# Designing a minibinder for a bacterial HEAT repeat-containing protein

The target is a bacterial HEAT repeat-containing protein: MNPQLIYEEPKPITEKEVFEAIEKNDVERLLMIPIELGFHHDNWRFIQDISVRLSEHSDPSVRANSLFGIEYAARFKGRIEKNIVKPVLLRALADEVPQVSHRAEETIEAINHLMNWNIGGAASQKAREKKKLETLQKDNDSK

The starting binder is: GEEEVQRIVDKILSQEPKEENRKRLIKLDPSVASKSDEEVAEFLKELVNETLKNGMKMSALEGINIEVLVKMFKPKQ

Predicted structure:
């Protein structure tokens, strides 16, 4: 059976709800928080700071999704702090889980375009290439 | 236009292996289990078009993962 698609727009989330989800470590909720904040929350610094906090979560999907919060703060609110987000983005580029590092590549590309920045220049490109080679070698070793 | 939507669909599909894309889409609609790769891409295009019809900006969908996109819809079951 192929029932009709029912769209459910991401709803605004309160700061209280954000902190409750963090306190309970509610992974399913944490996955969506960066998106919900990016779409609806007015305070770019709150969006950035929550995203930074979630970027260090033990769940790789939460870490990867946190980067959307940083991107959306830049894209939709027009402001992020380079000294705060650059270390987060570079750490995510080096993440062992490809879901995270691939999301970081996309986020860095978007941020550089939106902000006219050059995060991930030659040195960072070398780090990304080294990480990719290590992943390929790790796969070969495990076989 | 149509070309831009197709580009977004292709980019979303490239974020994870085909097997993971299917697994996530099946959570939304079990009929995905019997779809060809082309039919899966068409199903994803329907999702993207539906979000756009409801006011979502194309730039917000660029490179989004399927798990987030799927959560924008009520599961069929």
């Amino acid at each position: 059976m192929n029932p009709q698609l029912i769209y459910e727009e991401p709803k605004p989330i309160t700061e209280k709800e954000v902190f409750e989800a963090i306190e309970k470590n509610d992974v399913e909720r944490l996955l969506m928080i960066p998106i919900e904040l990016g779409f609806h929350h007015d305070n770019w610094r709150f969006i950035q700071d929550i995203s930074v906090r979630l970027s260090e979560h033990s769940d790789p999907s939460v870490r990867a999704n946190s980067l959307f919060g940083i991107e959306y703060a830049a894209r939709f609110k027009g402001r992020i702090e380079k000294n705060i987000v650059k270390p987060v983005l570079l750490r995510a580029l080096a993440d062992e889980v490809p879901q995270v590092s691939h999301r970081a590549e996309e986020t860095i590309e978007a941020i550089n375009h939106l902000m006219n920045w050059n995060i991930g220049g030659a040195a960072s490109q070398k780090a990304r290439e080294k990480k990719k080679l290590e992943t390929l070698q790790k796969d070969n070793d495990s076989k | 236009g149509e070309e831009e939507v197709q580009r977004i669909v292709d980019k979303i599909l490239s974020q994870e292996p085909k097997e993971e894309n299917r697994k996530r889409l099946i959570k939304l609609d079990p009929s995905v289990a019997s779809k060809s790769d082309e039919e899966v891409a068409e199903f994803l295009k329907e999702l993207v078009n539906e979000t756009l019809k409801n006011g979502m900006k194309m730039s917000a969908l660029e490179g989004i993962n399927i798990e987030v996109l799927v959560k924008m819809f009520k599961p069929k079951q």

Every structure and binding outcome here is a computer prediction, and none has been measured.

1. With the binder's threonine 51 changed to alanine and asparagine 65 to lysine, would it hold the target more firmly? No, less firmly, by prediction. In the starting design, which is our working design, Thr51 rests against target Tyr7 and binder Asn65 hydrogen-bonds to the target's own Asn65. Alanine offers less surface, and lysine is longer and charged. Either could matter, but the candidate has no reliable pose to inspect.

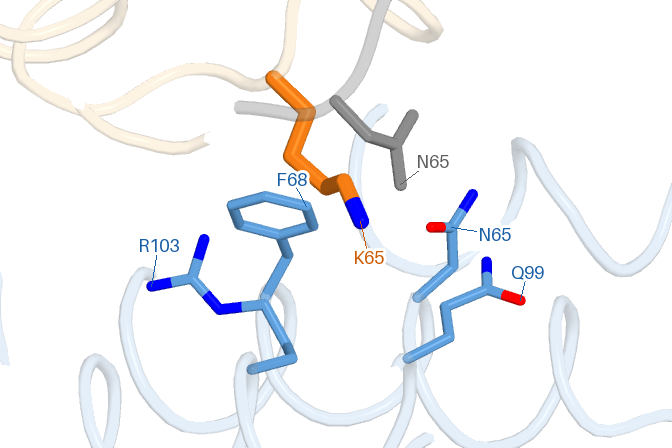
Binder asparagine 65 to lysine, with the old side chain gray, the new one orange, and target Asn65, Phe68, Gln99 and Arg103 blue. Here and below, any dashes link polar atoms that lie close in one sampled model; some don't hold up in repeat predictions, and the text doesn't count them.

2. Does changing methionine 72 to threonine and lysine 76 to asparagine reduce binding? Yes, predicted binding falls. Binder Met72 lies against target Tyr7, Pro10 and Phe39 and forms a backbone hydrogen bond with Glu8, while binder Lys76 leans on target Gln4. Short, branched threonine may be unable to cover that ring-lined patch, though the pose is uncertain and both changes are suspects.

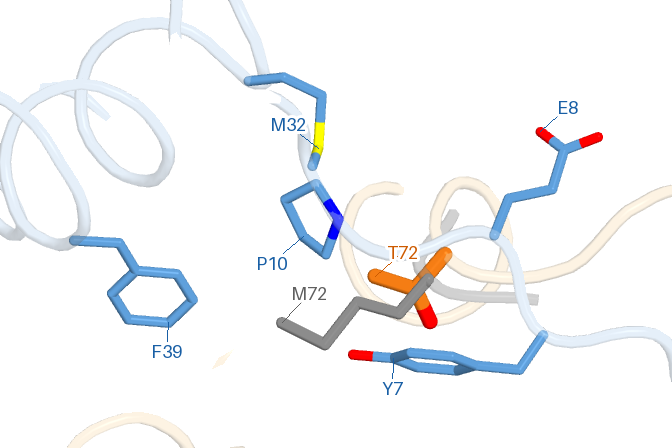
Binder methionine 72 to threonine, with target Tyr7, Glu8, Pro10, Met32 and Phe39.

3. What happens to binding when glutamate 50 becomes aspartate and methionine 72 becomes glutamate? It likely drops sharply. Binder Glu50, in helix 4, only grazes target Tyr7, so the change at 72 is the more plausible cause. It would put a negative charge among nonpolar rings and near target Glu8. Without a dependable pose, this remains an inference.

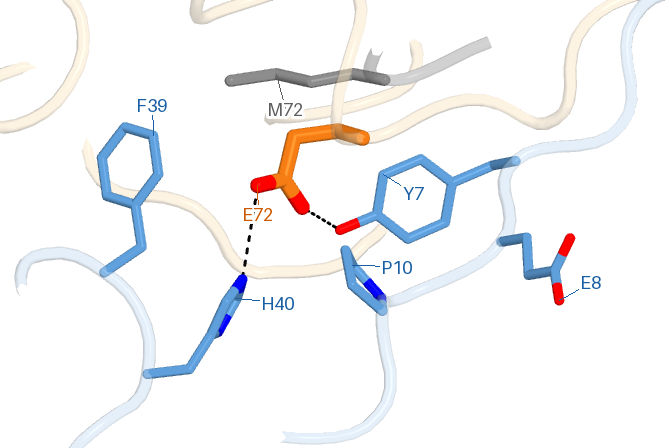
Binder methionine 72 to glutamate, with target Tyr7, Glu8, Pro10, Phe39 and His40.

4. What is the net effect of changing lysine 11 to tyrosine and methionine 56 to valine? Essentially none is predicted. In binder helix 1, Lys11's salt bridge with target Glu106 gives way to a glancing touch. At loop position 56, valine meets target Tyr7 where methionine met Phe39, and binder Lys76 leaves target Gln4. The bridge appears dispensable here, and the working design stays.

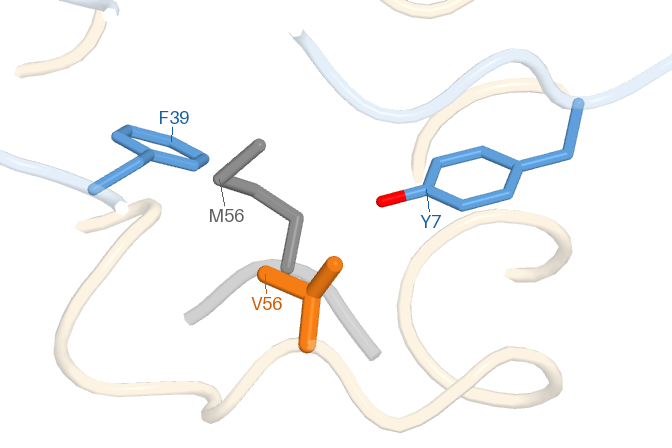
Binder methionine 56 to valine, with target Tyr7 and Phe39.

5. Had we changed glutamate 46 to serine and methionine 72 to histidine, would the binder grip more firmly? No, about as firmly as before, in the model. Binder position 46 loses only a faint touch on target Leu5. His72 gives up target Phe39 but keeps Tyr7, Pro10 and the backbone bond to Glu8, so a ring can apparently stand in for methionine. Elsewhere, binder Leu28 replaces Leu47 and Phe73 against target Leu5, binder Lys76 gains a backbone bond to target Gln4, and the two Asn65 residues part. Neither change is kept.

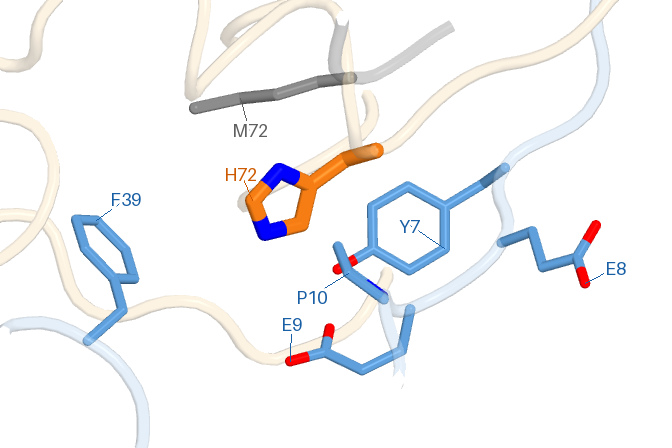
Binder methionine 72 to histidine, with target Tyr7, Glu8, Glu9, Pro10 and Phe39.

6. Does changing lysine 11 to tryptophan and leucine 28 to phenylalanine weaken binding? Yes, it is predicted to, and the pose becomes uncertain. Binder Lys11 paired with target Glu106, while Leu28 in helix 2 just brushed target Leu5. Losing the salt bridge is a poor explanation, since the tyrosine candidate tolerated that. The added bulk of either new ring may be responsible.

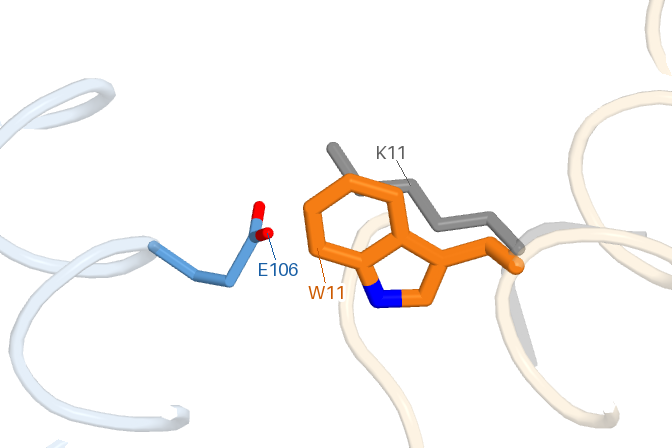
Binder lysine 11 to tryptophan, laid onto the earlier design's pose, with target Glu106.

7. How does binding respond when lysine 35 becomes methionine and glutamate 67 becomes glutamine? It likely goes up. Binder loop position 35 has no lasting target contact before or after. In helix 6, Glu67 only skimmed target Leu31 and Ser61, whereas Gln67 settles against Leu31, although the bond between the Asn65 residues disappears. A neutral amide may sit more comfortably beside leucine than a charge does, but the two changes are not separated. Both enter the working design.

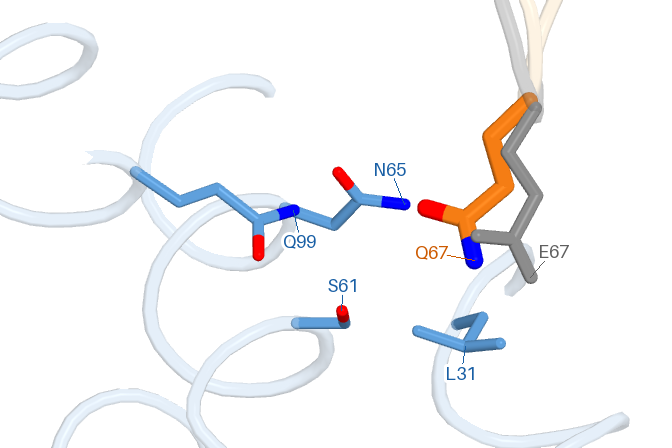
Binder glutamate 67 to glutamine, with target Leu31, Ser61, Asn65 and Gln99.

8. What is the net effect of changing glycine 63 to glutamine and phenylalanine 73 to tyrosine? A predicted loss in binding. Binder Gly63, in helix 5, hydrogen-bonds through its backbone to target Arg103; glutamine instead lies against Glu71 and Arg75. Binder Tyr73 keeps target Tyr7 but loses Leu5. Binder Thr51 also leaves target Tyr7, and Ala60 loses its backbone bond to target Tyr72. The long glutamine or the added hydroxyl may unsettle the fit.

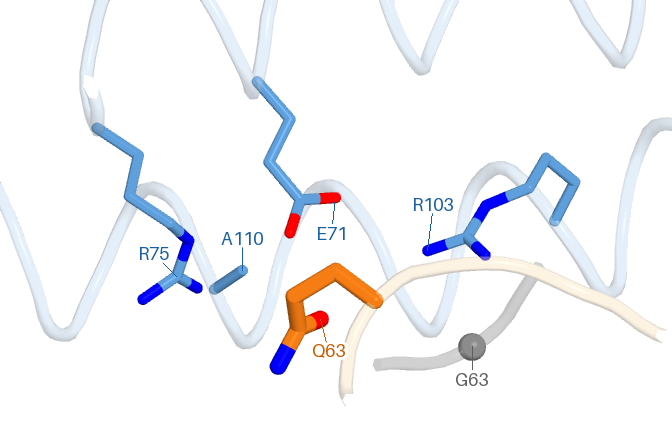
Binder glycine 63 to glutamine, with target Glu71, Arg75, Arg103 and Ala110.

9. Would changing glutamate 16 to threonine and alanine 60 to isoleucine give a firmer hold? Yes, a much firmer one is predicted. Binder loop position 16 grazes target Gln99 either way. In helix 5, Ala60 touched target Phe39 and Phe76 and made a backbone bond to Tyr72; Ile60 presses against all three rings. Better filling of this aromatic pocket is a reasonable explanation, though Thr16 may contribute. Binder Arg24 also gains a salt bridge to target Glu28, binder Gln67 bonds to target Ser61, and the Asn65 pair reconnects. Both changes are carried forward.

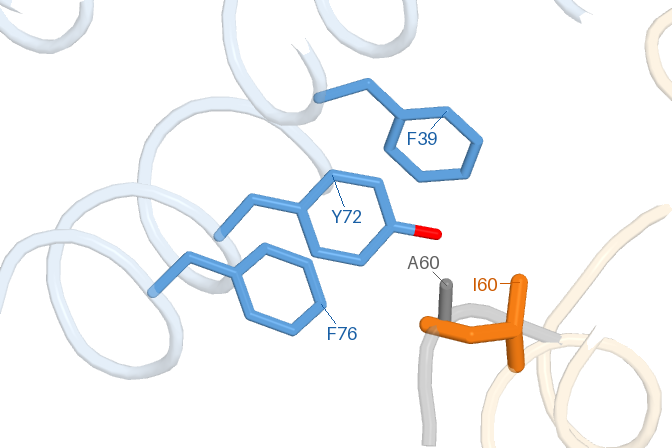
Binder alanine 60 to isoleucine, with target Phe39, Tyr72 and Phe76.

10. Does changing asparagine 54 to histidine and valine 68 to methionine reduce binding? Yes, heavily, according to the prediction. Binder position 54 stays against target Tyr7. In helix 6, Val68 nestles against target Met32 and Ile35, but methionine trades Met32 for Phe68. Binder Ile60 loses target Tyr72, and Gln67 loses a hydrogen bond to target Gln99. Compact valine may fit where a longer chain displaces its neighbors, although histidine cannot be cleared.

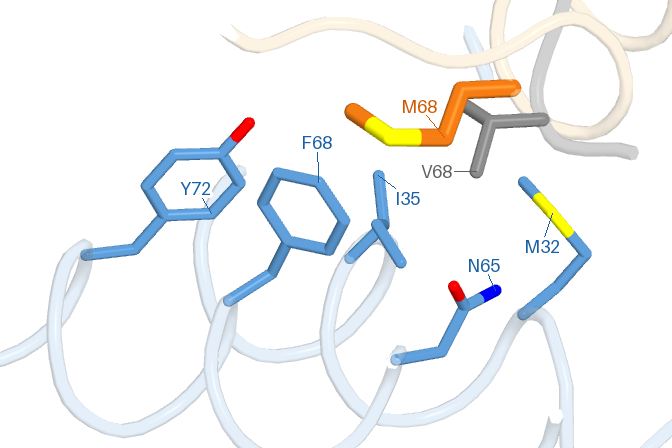
Binder valine 68 to methionine, with target Met32, Ile35, Asn65, Phe68 and Tyr72.

11. What happens when leucine 47 becomes glutamate and glycine 63 becomes asparagine? Binding likely stays put. Binder Leu47 touched target Leu5; Glu47 lies along Pro3, Gln4 and Leu5 and hydrogen-bonds to the backbone of the last two. Binder Asn63 gives up target Arg103 but meets Phe68 and bonds to Glu71 and Tyr72. Meanwhile, binder Asn54, Met56 and Ile60 lose target Tyr7, Phe39 and Tyr72, respectively. Gains and losses seem to cancel, so position 63 can take a side chain, but neither change is adopted.

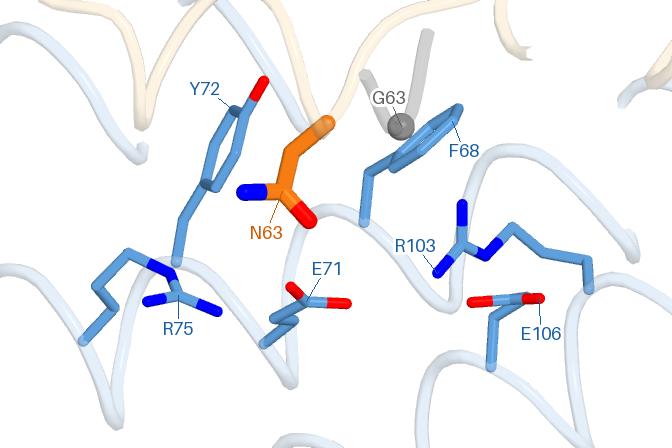
Binder glycine 63 to asparagine, with target Phe68, Glu71, Tyr72, Arg75, Arg103 and Glu106.

12. Where do arginine 24 to lysine and glutamate 46 to aspartate leave binding? At a large predicted loss. Both preserve charge, yet binder Lys24 lacks arginine's salt bridge to target Glu28, and Asp46 loses light touches on target Asn2 and Leu5. Binder Gln67 also releases target Gln99. Since serine was tolerated at 46, suspicion falls on the loss of arginine's reach and forked tip, though aspartate could also weaken binder helix 4.

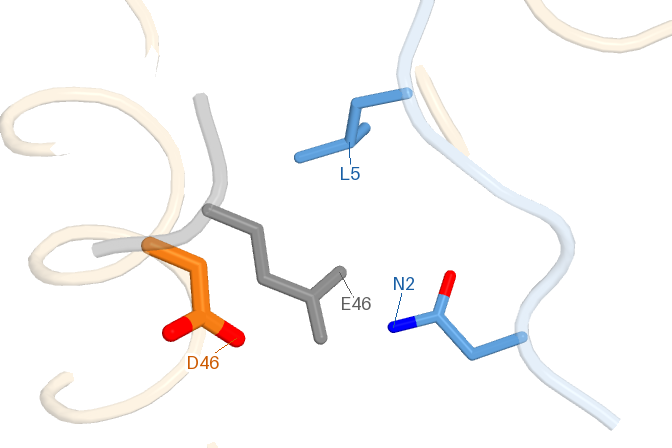
Binder glutamate 46 to aspartate, with target Asn2 and Leu5.

13. With threonine 51 changed to tyrosine and asparagine 65 to threonine, would the binder hold on more firmly? No, far less firmly, as computed. Binder Tyr51 still meets target Tyr7, but Thr65 merely brushes target Asn65 and Gln99, and binder Gln67 loses its bonds to target Ser61 and Gln99. The Asn65 bond has vanished harmlessly before, so the wider polar disruption or tyrosine's bulk is a likelier cause. Positions 51 and 65 have only changed together, leaving the blame unresolved.

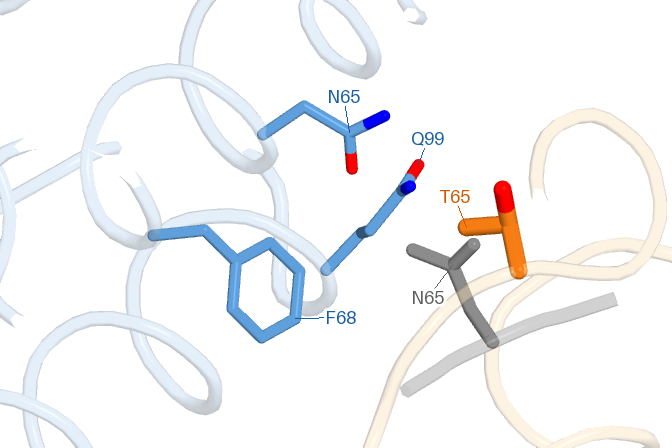
Binder asparagine 65 to threonine, with target Asn65, Phe68 and Gln99.

14. Does changing phenylalanine 43 to threonine and isoleucine 60 to valine cost any binding? No, predicted binding holds. Binder position 43 lets go of target Leu5, but Glu50 moves onto it. Binder Val60 keeps target Phe39 and Phe76 while losing Tyr72, and binder Ser59 comes against target Arg75. A slightly smaller branched side chain seems adequate for the pocket. The working design is unchanged.

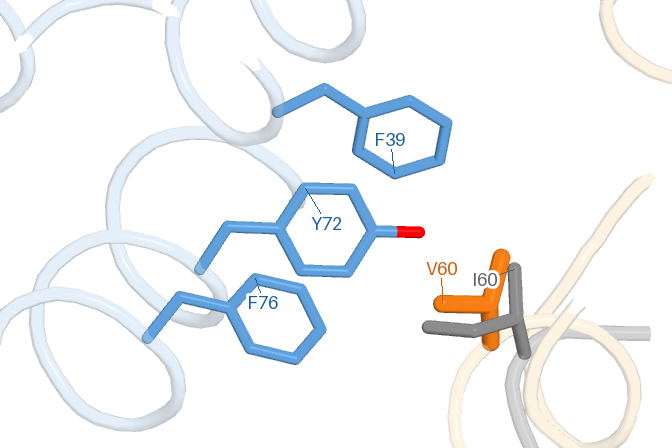
Binder isoleucine 60 to valine, with target Phe39, Tyr72 and Phe76.

15. What happens to binding when serine 59 becomes glutamate and isoleucine 64 becomes phenylalanine? It likely rises. In helix 5, binder Ser59 has no stable partner, whereas Glu59 has the length and charge to form a salt bridge with target Arg75. At loop position 64, isoleucine grazed target Phe68 and Tyr72, and phenylalanine adds a light touch on Phe39. Either could help, despite binder Gln67 losing its bond to target Gln99. Both join the working design.

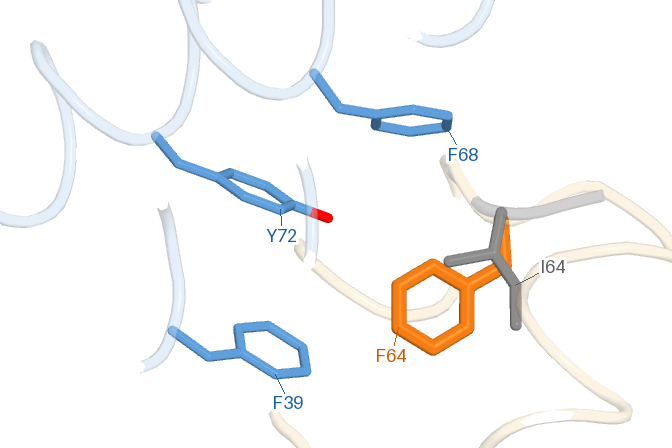
Binder isoleucine 64 to phenylalanine, with target Phe39, Phe68 and Tyr72.

16. What is the net effect of changing phenylalanine 64 to asparagine and lysine 71 to arginine? A large loss is predicted. Binder Asn64 makes no sustained contact with the target's rings, while position 71 in helix 6 stays on target Met32. The Asn65 pair separates, and binder Met72 leaves target Pro10. Asparagine may be too short to cover the aromatic surface, but these modest contact losses do not fully explain the drop, and arginine may share the blame.

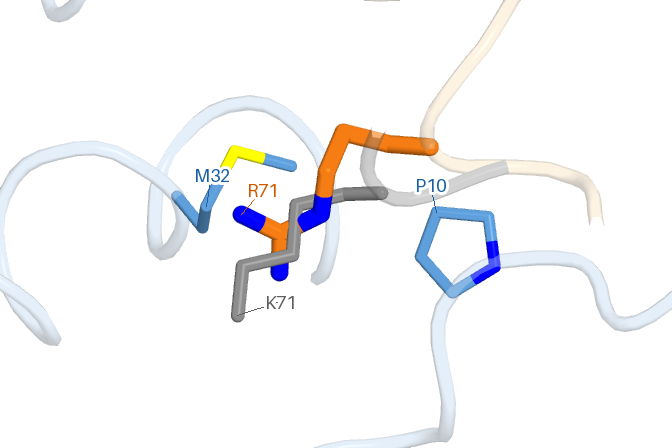
Binder lysine 71 to arginine, with target Pro10 and Met32.

17. Had we changed glutamate 59 to methionine and phenylalanine 64 to glutamine, would the hold be firmer? No, it is expected to stay about the same. Binder Met59 lies along target Arg75 in place of the salt bridge. Binder Gln64 rests on target Phe68 and hydrogen-bonds to Tyr72, while binder Gln67 trades target Leu31 for Gln99. Reach may therefore matter more than charge at 59 or aromaticity at 64. Neither change is kept.

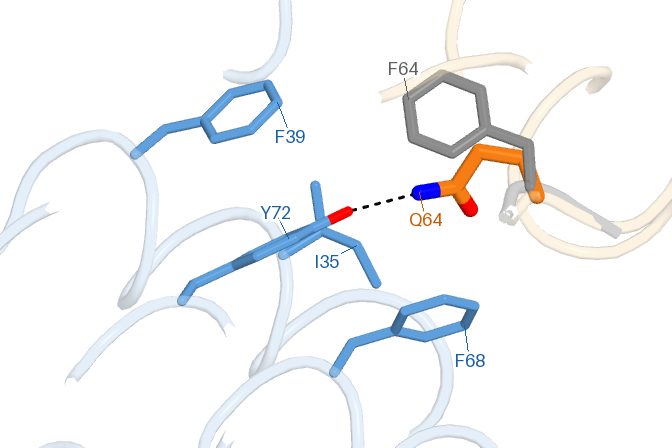
Binder phenylalanine 64 to glutamine, with target Ile35, Phe39, Phe68 and Tyr72.

The best design overall is candidate 15, which carries Thr16, Met35, Glu59, Ile60, Phe64 and Gln67 and is predicted to bind far better than the start, with a confidently modelled interface: GEEEVQRIVDKILSQTPKEENRKRLIKLDPSVASMSDEEVAEFLKELVNETLKNGMKMEILEGFNIQVLVKMFKPKQ

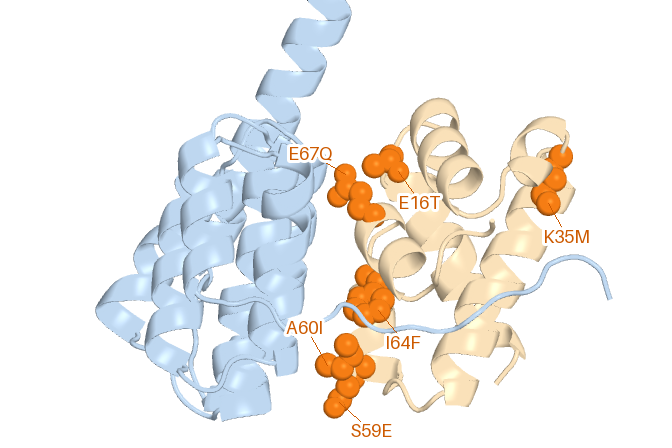
The final complex, with the target pale blue, the binder pale orange and the side chains that differ from the start as orange spheres.

What does this target want from a binder? The predictions favor a branched hydrophobic side chain at binder 60, isoleucine or valine, in the pocket of target Phe39, Tyr72 and Phe76. They favor compact valine at binder 68 against target Met32 and Ile35, and methionine or histidine at binder 72 over target Tyr7 and Pro10. Binder 72 and 74 should keep their backbone bonds to target Glu8 and Ile6, with helix 4 covering target Leu5 and Tyr7.

Around this core, they favor arginine at binder 24 for target Glu28, neutral glutamine at binder 67 beside target Leu31, glutamate or methionine at binder 59 to reach target Arg75, and phenylalanine or glutamine at binder 64 near target Phe68 and Tyr72. The binder's Thr51 and Asn65 are best retained.

The predictions argue against threonine or a negative charge at binder 72, longer side chains at 68, asparagine at 64, and assuming that lysine and arginine are interchangeable. Because every change came with a partner, these preferences are inferences from pairs.